# Side-chain swaps in a minibinder against a DUF465 protein

The surface this binder covers is largely helical and rich in lysine, with a patch of hydrophobic and aromatic side chains lying near the N-terminus. It belongs to a DUF465 domain-containing protein from Thermodesulfobacteriales, and the binder is a minibinder of 92 residues.

Target sequence: MDKELIRQYAEKNPEIRELFERHQSLERELENLLRRVYLTSEEEIRKKQIQKEKLALKDRIYALIKREGG

Starting binder: SNYLLVETKDGEEIKIDVENISTKELAEIFKEIAEKGEIKKVDFKGPGDIDAYQGDNYIFISSFEEAPAVFDLKTKEPITDPKAVKEIINNQ

Predicted structure:
Amino acid sequence: MDKELIRQYAEKNPEIRELFERHQSLERELENLLRRVYLTSEEEIRKKQIQKEKLALKDRIYALIKREGG
Amino acid sequence: SNYLLVETKDGEEIKIDVENISTKELAEIFKEIAEKGEIKKVDFKGPGDIDAYQGDNYIFISSFEEAPAVFDLKTKEPITDPKAVKEIINNQ
Repeated sequence: MDKELIRQYAEKNPEIRELFERHQSLERELENLLRRVYLTSEEEIRKKQIQKEKLALKDRIYALIKREGG
Repeated sequence: SNYLLVETKDGEEIKIDVENISTKELAEIFKEIAEKGEIKKVDFKGPGDIDAYQGDNYIFISSFEEAPAVFDLKTKEPITDPKAVKEIINNQ
């Protein structure tokens, strides 16, 4: 399943759309953190929180898509 | 391009191309890497469908396209049973 297919599910399902938008927002924040040569302790905590939330979001999106037969 | 960077204990970086790979296949690649050297850190690089991140005892592997998988850092074995994976994710 590629990004175009996920976008199609998001157009039809507001819950998938909201979760995907949250995931993309977190991905941008993570990219910004990863550009840094050094992370503070607070930034390391934030990085781990982002990774954990992204995992949960992907798992939820996958489950919703499977329920719709995708 | 979509890839993961794996840092080994000796400070080597291994680049894994994750385009068109399954979560289960990636977990097997982690096994191959762990057999050659200790995995210290895993980071995702690039906008892709597969994510991997390292917790204390596991590497968690997720995708929009497939069920998640886990690699056990202590036993050096992939875990792909859906019930076992869900329990591990929920207990992190």

Structures and outcomes alike are computed, not measured, with each swap judged from the modelled interface.

At the start, the binder's Asp43 forms a salt bridge with target Lys47, and its Asp51 pairs with target Lys54 and Lys58. Binder Tyr53, Phe60 and Ile89 gather around target Leu55, while a binder loop carrying Phe64 and Glu65 reaches the hydrophobic patch and the N-terminus. Every swap is made in the binder and compared with the baseline, the best design so far.

## Trial 1: Lys41Trp, Ser62Arg and Ala67Ile

Lys41, on the third strand, sits near the like charge of target Lys47. Ser62, on the fifth strand, rests against target Lys58, and the loop residue Ala67 touches target Tyr62 and hydrogen-bonds to it through the backbone. Under these swaps, predicted binding is impaired.

The variant has no reliable placement on the target. All three side chains grow, and arginine brings positive charge toward target Lys58, so crowding or repulsion is plausible, but no single swap can be blamed.

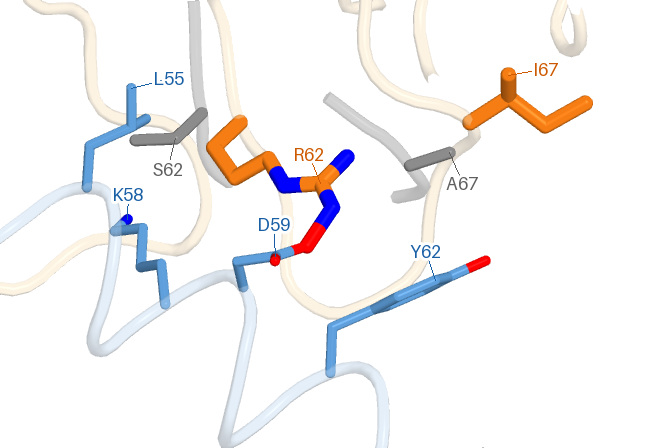
Ser62Arg and Ala67Ile beside target Leu55, Lys58, Asp59 and Tyr62, with old side chains in gray, new ones in orange and target residues in blue. In every panel, a dashed line is a polar contact in that particular model; some don't hold up in repeat predictions, and the text doesn't count them.

## Trial 2: Lys45Tyr, Phe64Thr and Ile89Val

Lys45, in a loop, grazes target Leu34. Phe64 nestles among target Ile6, Phe20, His23, Lys58 and Ile61, and Ile89, on the second helix, leans on target Leu55. Predicted affinity falls far below the baseline.

The complex takes no dependable shape. Threonine and valine both remove hydrophobic surface from contact positions, which may explain the loss, though their effects cannot be separated from the tyrosine's.

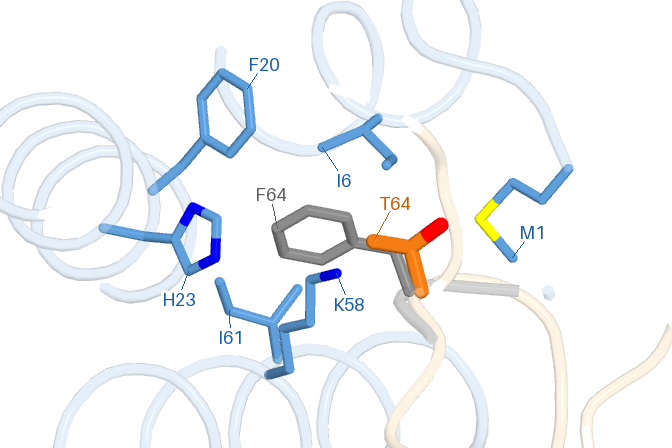
Phe64Thr, with the variant laid onto the earlier pose, among target Met1, Ile6, Phe20, His23, Lys58 and Ile61.

## Trial 3: Gly48Asp

Gly48 is a loop residue in faint contact with target Glu27 and Lys58. The swap is classed as neutral for predicted affinity.

The aspartate only brushes target Lys3 and Lys58. An acid suits lysines in principle, but this one forms no salt bridge and seems too peripheral to matter. The baseline keeps glycine.

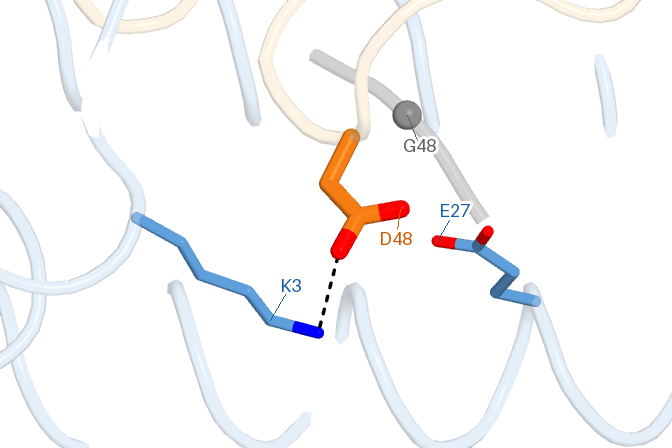
Gly48Asp with target Lys3 and Glu27.

## Trial 4: Lys45Arg

Lys45 has only its glancing contact with target Leu34. Relative to the baseline, arginine seems to leave modelled complex formation unaffected.

It keeps the positive charge and finds no lasting partner on the target, as might be expected at the rim of an interface. The swap is not kept.

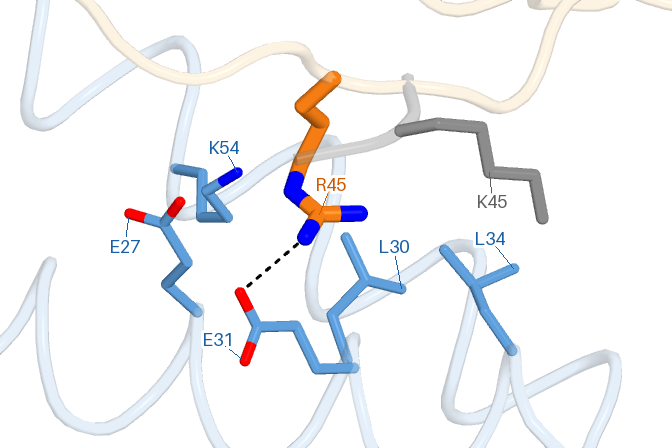
Lys45Arg near target Glu27, Leu30, Glu31, Leu34 and Lys54.

## Trial 5: Glu66Gln

Glu66, in the loop after the fifth strand, skims target Tyr62. Replacing its acid with an amide is predicted to leave binding about the same.

Glutamine skims the same ring. Elsewhere, the salt bridge between binder Asp43 and target Lys47 disappears, suggesting that neither this bridge nor the charge at position 66 is decisive here. The baseline is unchanged.

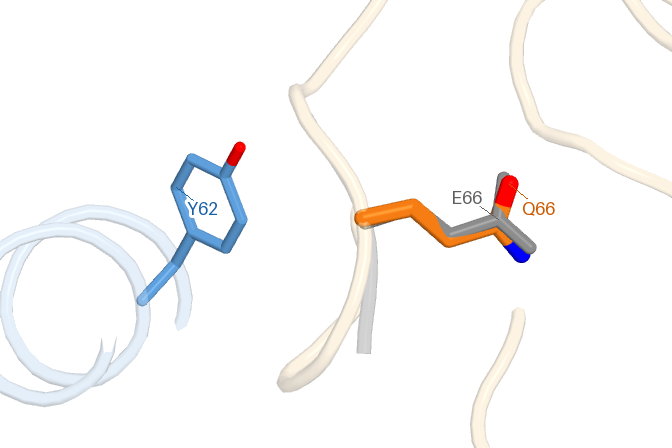
Glu66Gln beside target Tyr62.

## Trial 6: Lys41Arg, Phe64Leu and Gln92Asn

Lys41 neighbors target Lys47, Phe64 occupies the hydrophobic patch, and the C-terminal Gln92 lies against target Lys52. With these swaps, the binder is expected to bind less strongly.

Its position on the target becomes uncertain. Arginine preserves the like-charge pairing, while leucine and asparagine shorten side chains that made contacts. Any of the three could contribute.

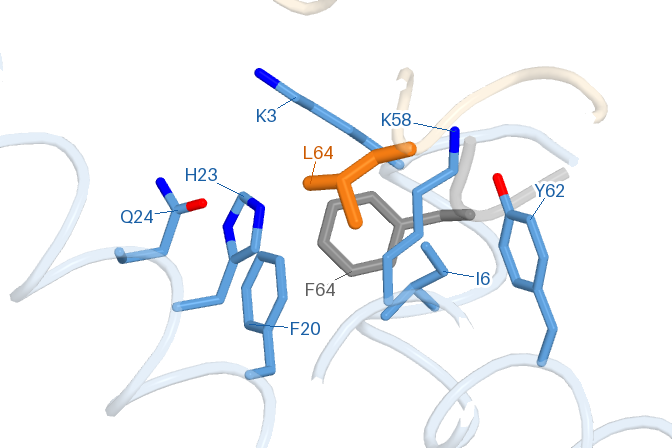
Phe64Leu among target Lys3, Ile6, Phe20, His23, Gln24, Lys58 and Tyr62.

## Trial 7: Phe64Leu

Here only Phe64 changes, giving up the ring that touches target Ile6, Phe20, His23, Lys58 and Ile61. Predicted binding is impaired.

Again no clear pose emerges, so this swap alone could account for the previous result. In the starting design, leucine may be too small to span the patch from where the loop holds it. Phenylalanine stays.

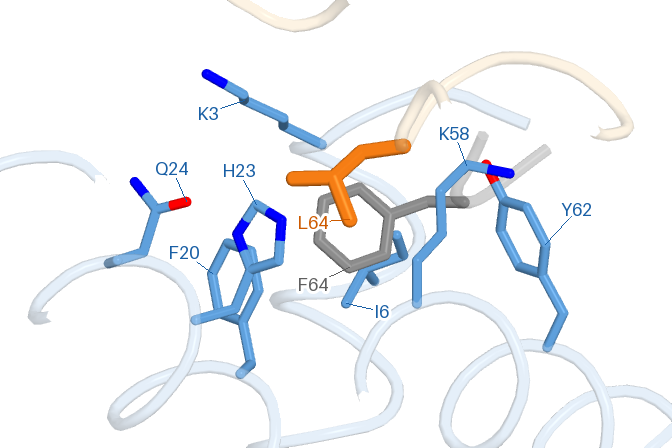
Phe64Leu alone, with target Ile6, Phe20, His23 and Lys58 among the surrounding residues.

## Trial 8: Lys41Leu

Lys41's only notable relation to the target is its closeness to the positive charge of Lys47. With leucine in its place, predicted affinity improves over the baseline.

The leucine makes no persistent contact, so the likely benefit is relief of repulsion. A salt bridge also appears between binder Lys86 and target Asp59. Tryptophan removed the same charge in trial 1, but its companion swaps could have masked any benefit. Lys41Leu enters the baseline.

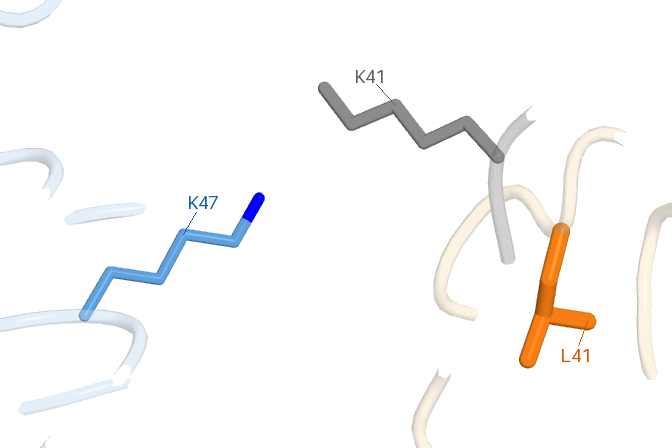
Lys41Leu opposite target Lys47.

## Trial 9: Asp49Glu, Phe64Leu and Glu66Asp

In the new baseline, the loop residue Asp49 lies against target Asp2, a like charge, and makes a backbone hydrogen bond to target Lys58. Phe64 touches target Phe20, His23, Lys58 and Ile61, and Glu66 grazes target Tyr62. The combination is classed as strongly reducing predicted affinity.

No trustworthy pose remains. All charges are conserved, which points toward side-chain length and shape without showing which position matters most.

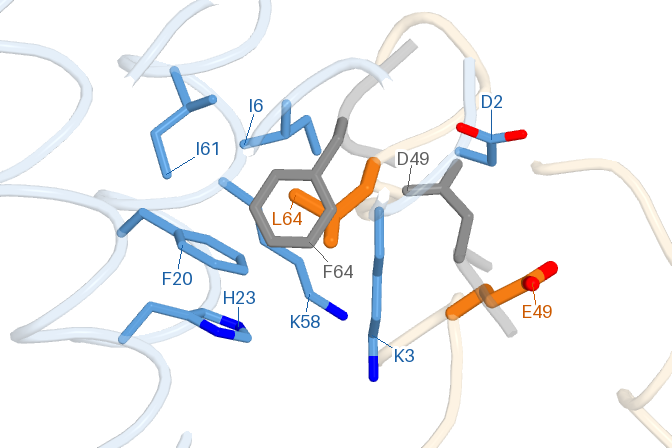
Phe64Leu and Asp49Glu with target Asp2, Lys3, Ile6, Phe20, His23, Lys58 and Ile61.

## Trial 10: Phe64Leu

Phe64, in contact with target Phe20, His23, Lys58 and Ile61, is now swapped alone on the baseline carrying Leu41. The swap seems to disfavor the modelled complex.

This time there is a pose to inspect. Leucine reaches target Ile6, Lys58 and Ile61 but loses Phe20 and His23. The ring probably covers the aromatic side of the patch better in this arrangement, and it is retained.

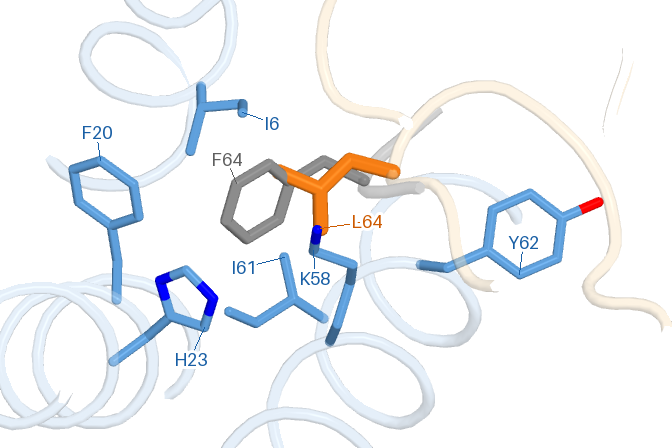
Phe64Leu with target Ile6, Phe20, His23, Lys58, Ile61 and Tyr62.

## Trial 11: Phe44Arg, Ala67Pro and Pro68Ala

Phe44, on the third strand, has no consistent target contact. Ala67 and Pro68 both rest on target Tyr62, with Ala67 adding a backbone hydrogen bond. Together, the swaps are predicted to strengthen binding.

Arg44 forms a salt bridge with target Glu27, although it also approaches the like charge of target Lys54. Pro67 stays against target Tyr62 without the hydrogen bond, and Ala68 loses contact. Binder Pro47 now meets target Glu27, binder Ser62 hydrogen-bonds to target Lys58, and the bridge from binder Lys86 is gone.

The new charge pair is an attractive explanation, but moving the proline may also reshape the loop, so the credit is shared. All three swaps are carried forward.

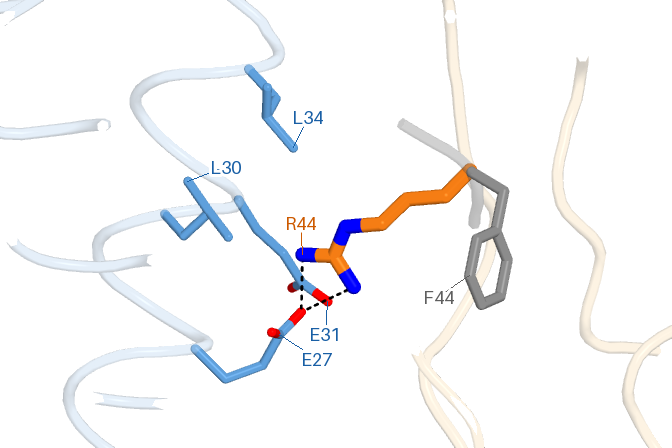
Phe44Arg facing target Glu27, Leu30, Glu31 and Leu34.

## Trial 12: Asp49Glu

Asp49 now touches target Met1 and retains its backbone hydrogen bond to target Lys58. Lengthened to glutamate, it gives a binder expected to bind much less strongly.

The backbone bond survives, but the Met1 contact is lost, as is the hydrogen bond from binder Ser62 to target Lys58. One extra methylene may disturb a closely fitted loop, which would also be consistent with trial 9. Aspartate stays.

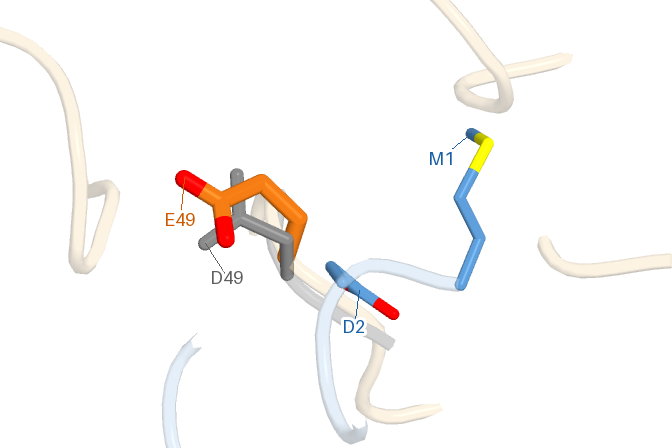
Asp49Glu near target Met1 and Asp2.

## Trial 13: Ser63Trp

Ser63, just after the fifth strand, lightly touches target Lys58 and Tyr62. With tryptophan there, predicted binding is severely impaired.

The binder no longer settles convincingly on the target. A large indole probably cannot fit where the loop runs so close to the target helix, so light contact need not mean spare room. The swap is dropped.

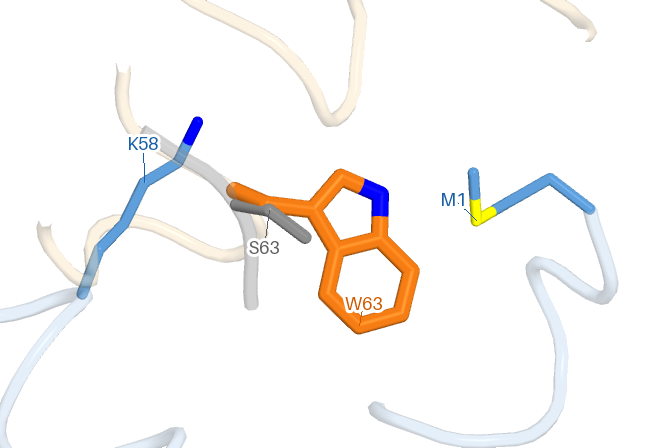
Ser63Trp, with the variant laid onto the earlier pose, near target Met1 and Lys58.

## Trial 14: Phe64Leu

On the baseline that includes Arg44, Pro67 and Ala68, Phe64 contacts target Ile6, Phe20, His23, Lys58 and Ile61. With leucine, predicted affinity rises above the baseline.

The binder shifts. Leu64 sits against target Lys3, Ile6 and His23 and makes a backbone hydrogen bond to target Tyr62. Binder Asp43 pairs with target Lys47, Arg44 reaches target Leu34, and Pro47 moves from target Glu27 to Glu31. Binder Asp49 loses its bond to target Lys58, and Asp51 escapes the like charge of target Glu27.

The swap that was unfavorable in trials 7 and 10 is thus favorable here. The changes from trial 11 presumably open a second arrangement that suits the smaller side chain. Leu64 joins the baseline.

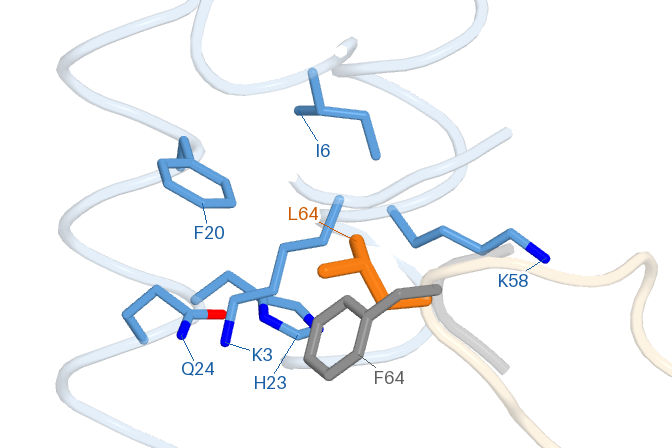
Phe64Leu, with the old binder laid onto the new pose, among target Lys3, Ile6, Phe20, His23, Gln24 and Lys58.

## Trial 15: Glu65Gln

The loop residue Glu65 lies along target Met1, Asp2 and Lys3, close to the like charge of Asp2. It has a backbone-to-backbone hydrogen bond with Met1 and also bonds to the backbone of Lys3. The swap is classed as sharply lowering predicted affinity.

Glutamine makes only a hydrogen bond to target Asp2, and the pose moves again. Binder Asp49 and Asp51 recover their starting interactions with the target's lysines, while the contacts that Asp43, Arg44 and Pro47 gained in trial 14 vanish. A carboxylate is well suited to exposed backbone NH groups at the start of a helix, and that anchor probably outweighs repulsion from target Asp2. Glutamate stays.

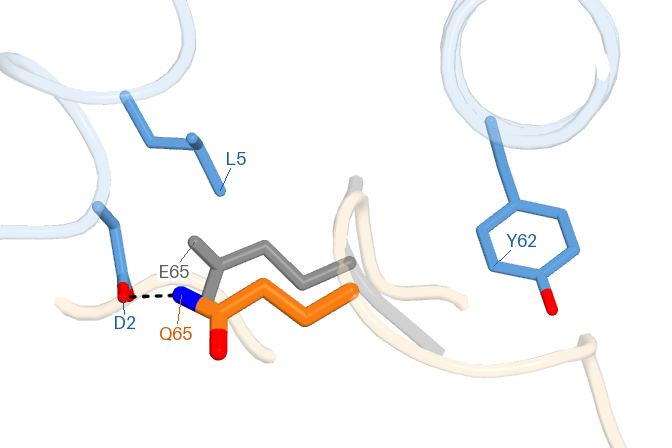
Glu65Gln, with the old binder laid onto the new pose, near target Asp2, Leu5 and Tyr62.

## Trial 16: Gly55Thr

Gly55 sits in the loop after the fourth strand and makes no regular contact with the target. Threonine seems to strongly disfavor the modelled complex.

It makes no regular contact either. Binder Ala52 gains a backbone hydrogen bond to target Gln51 and Leu64 reaches target Lys58, while Pro47 and Gln92 leave target Glu31 and Lys52. These changes do not explain so large a drop. The turn may need a backbone shape that glycine allows and a branched side chain resists. Glycine is kept.

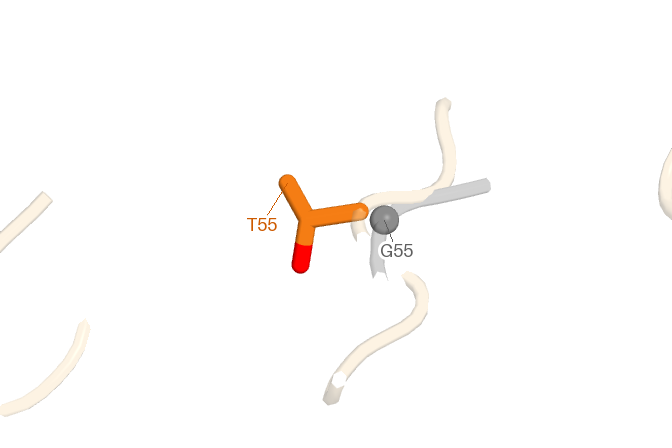
Gly55Thr, with no target residue close enough to be drawn.

## The resulting design

The best design overall comes from trial 14 and carries Lys41Leu, Phe44Arg, Phe64Leu, Ala67Pro and Pro68Ala. Its interface is modelled with confidence, and its predicted binding is far better than at the start.

Final binder: SNYLLVETKDGEEIKIDVENISTKELAEIFKEIAEKGEIKLVDRKGPGDIDAYQGDNYIFISSLEEPAAVFDLKTKEPITDPKAVKEIINNQ

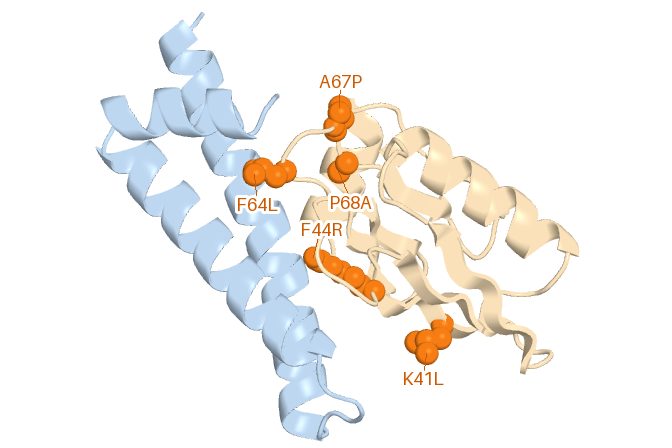
The whole final complex, with the target in pale blue, the binder in pale orange and the side chains that differ from the start as orange spheres.

## What this target wants

The predictions favor a closely fitted binder loop at positions 63 to 66. Position 63 suits a small residue, and it and Glu66 make backbone hydrogen bonds to target Lys58. Position 65 wants glutamate against the target's N-terminus. Position 64 suits a hydrophobic side chain near target Ile6 and His23: phenylalanine in the earlier designs, and leucine once Arg44, Pro67 and Ala68 are present.

Along the third strand, they favor matching the local charge, with an uncharged residue at 41 and aspartate at 43 near target Lys47. Arginine at 44 pairs with target Glu27, though it was never tested alone. Binder Asp51, Tyr53, Gln54, Ser62, Ile89 and Gln92 complete the interface across target Lys48, Gln51, Lys52 and Leu55, but none of these was varied on its own.

The predictions argue against positive charge at 41, a longer acid at 49, tryptophan at 63, an amide at 65 and threonine in place of Gly55. The single swaps at 45, 48 and 66 make little difference. Because position 64 reverses its preference as the binder changes, each verdict is safest in the background where it was computed.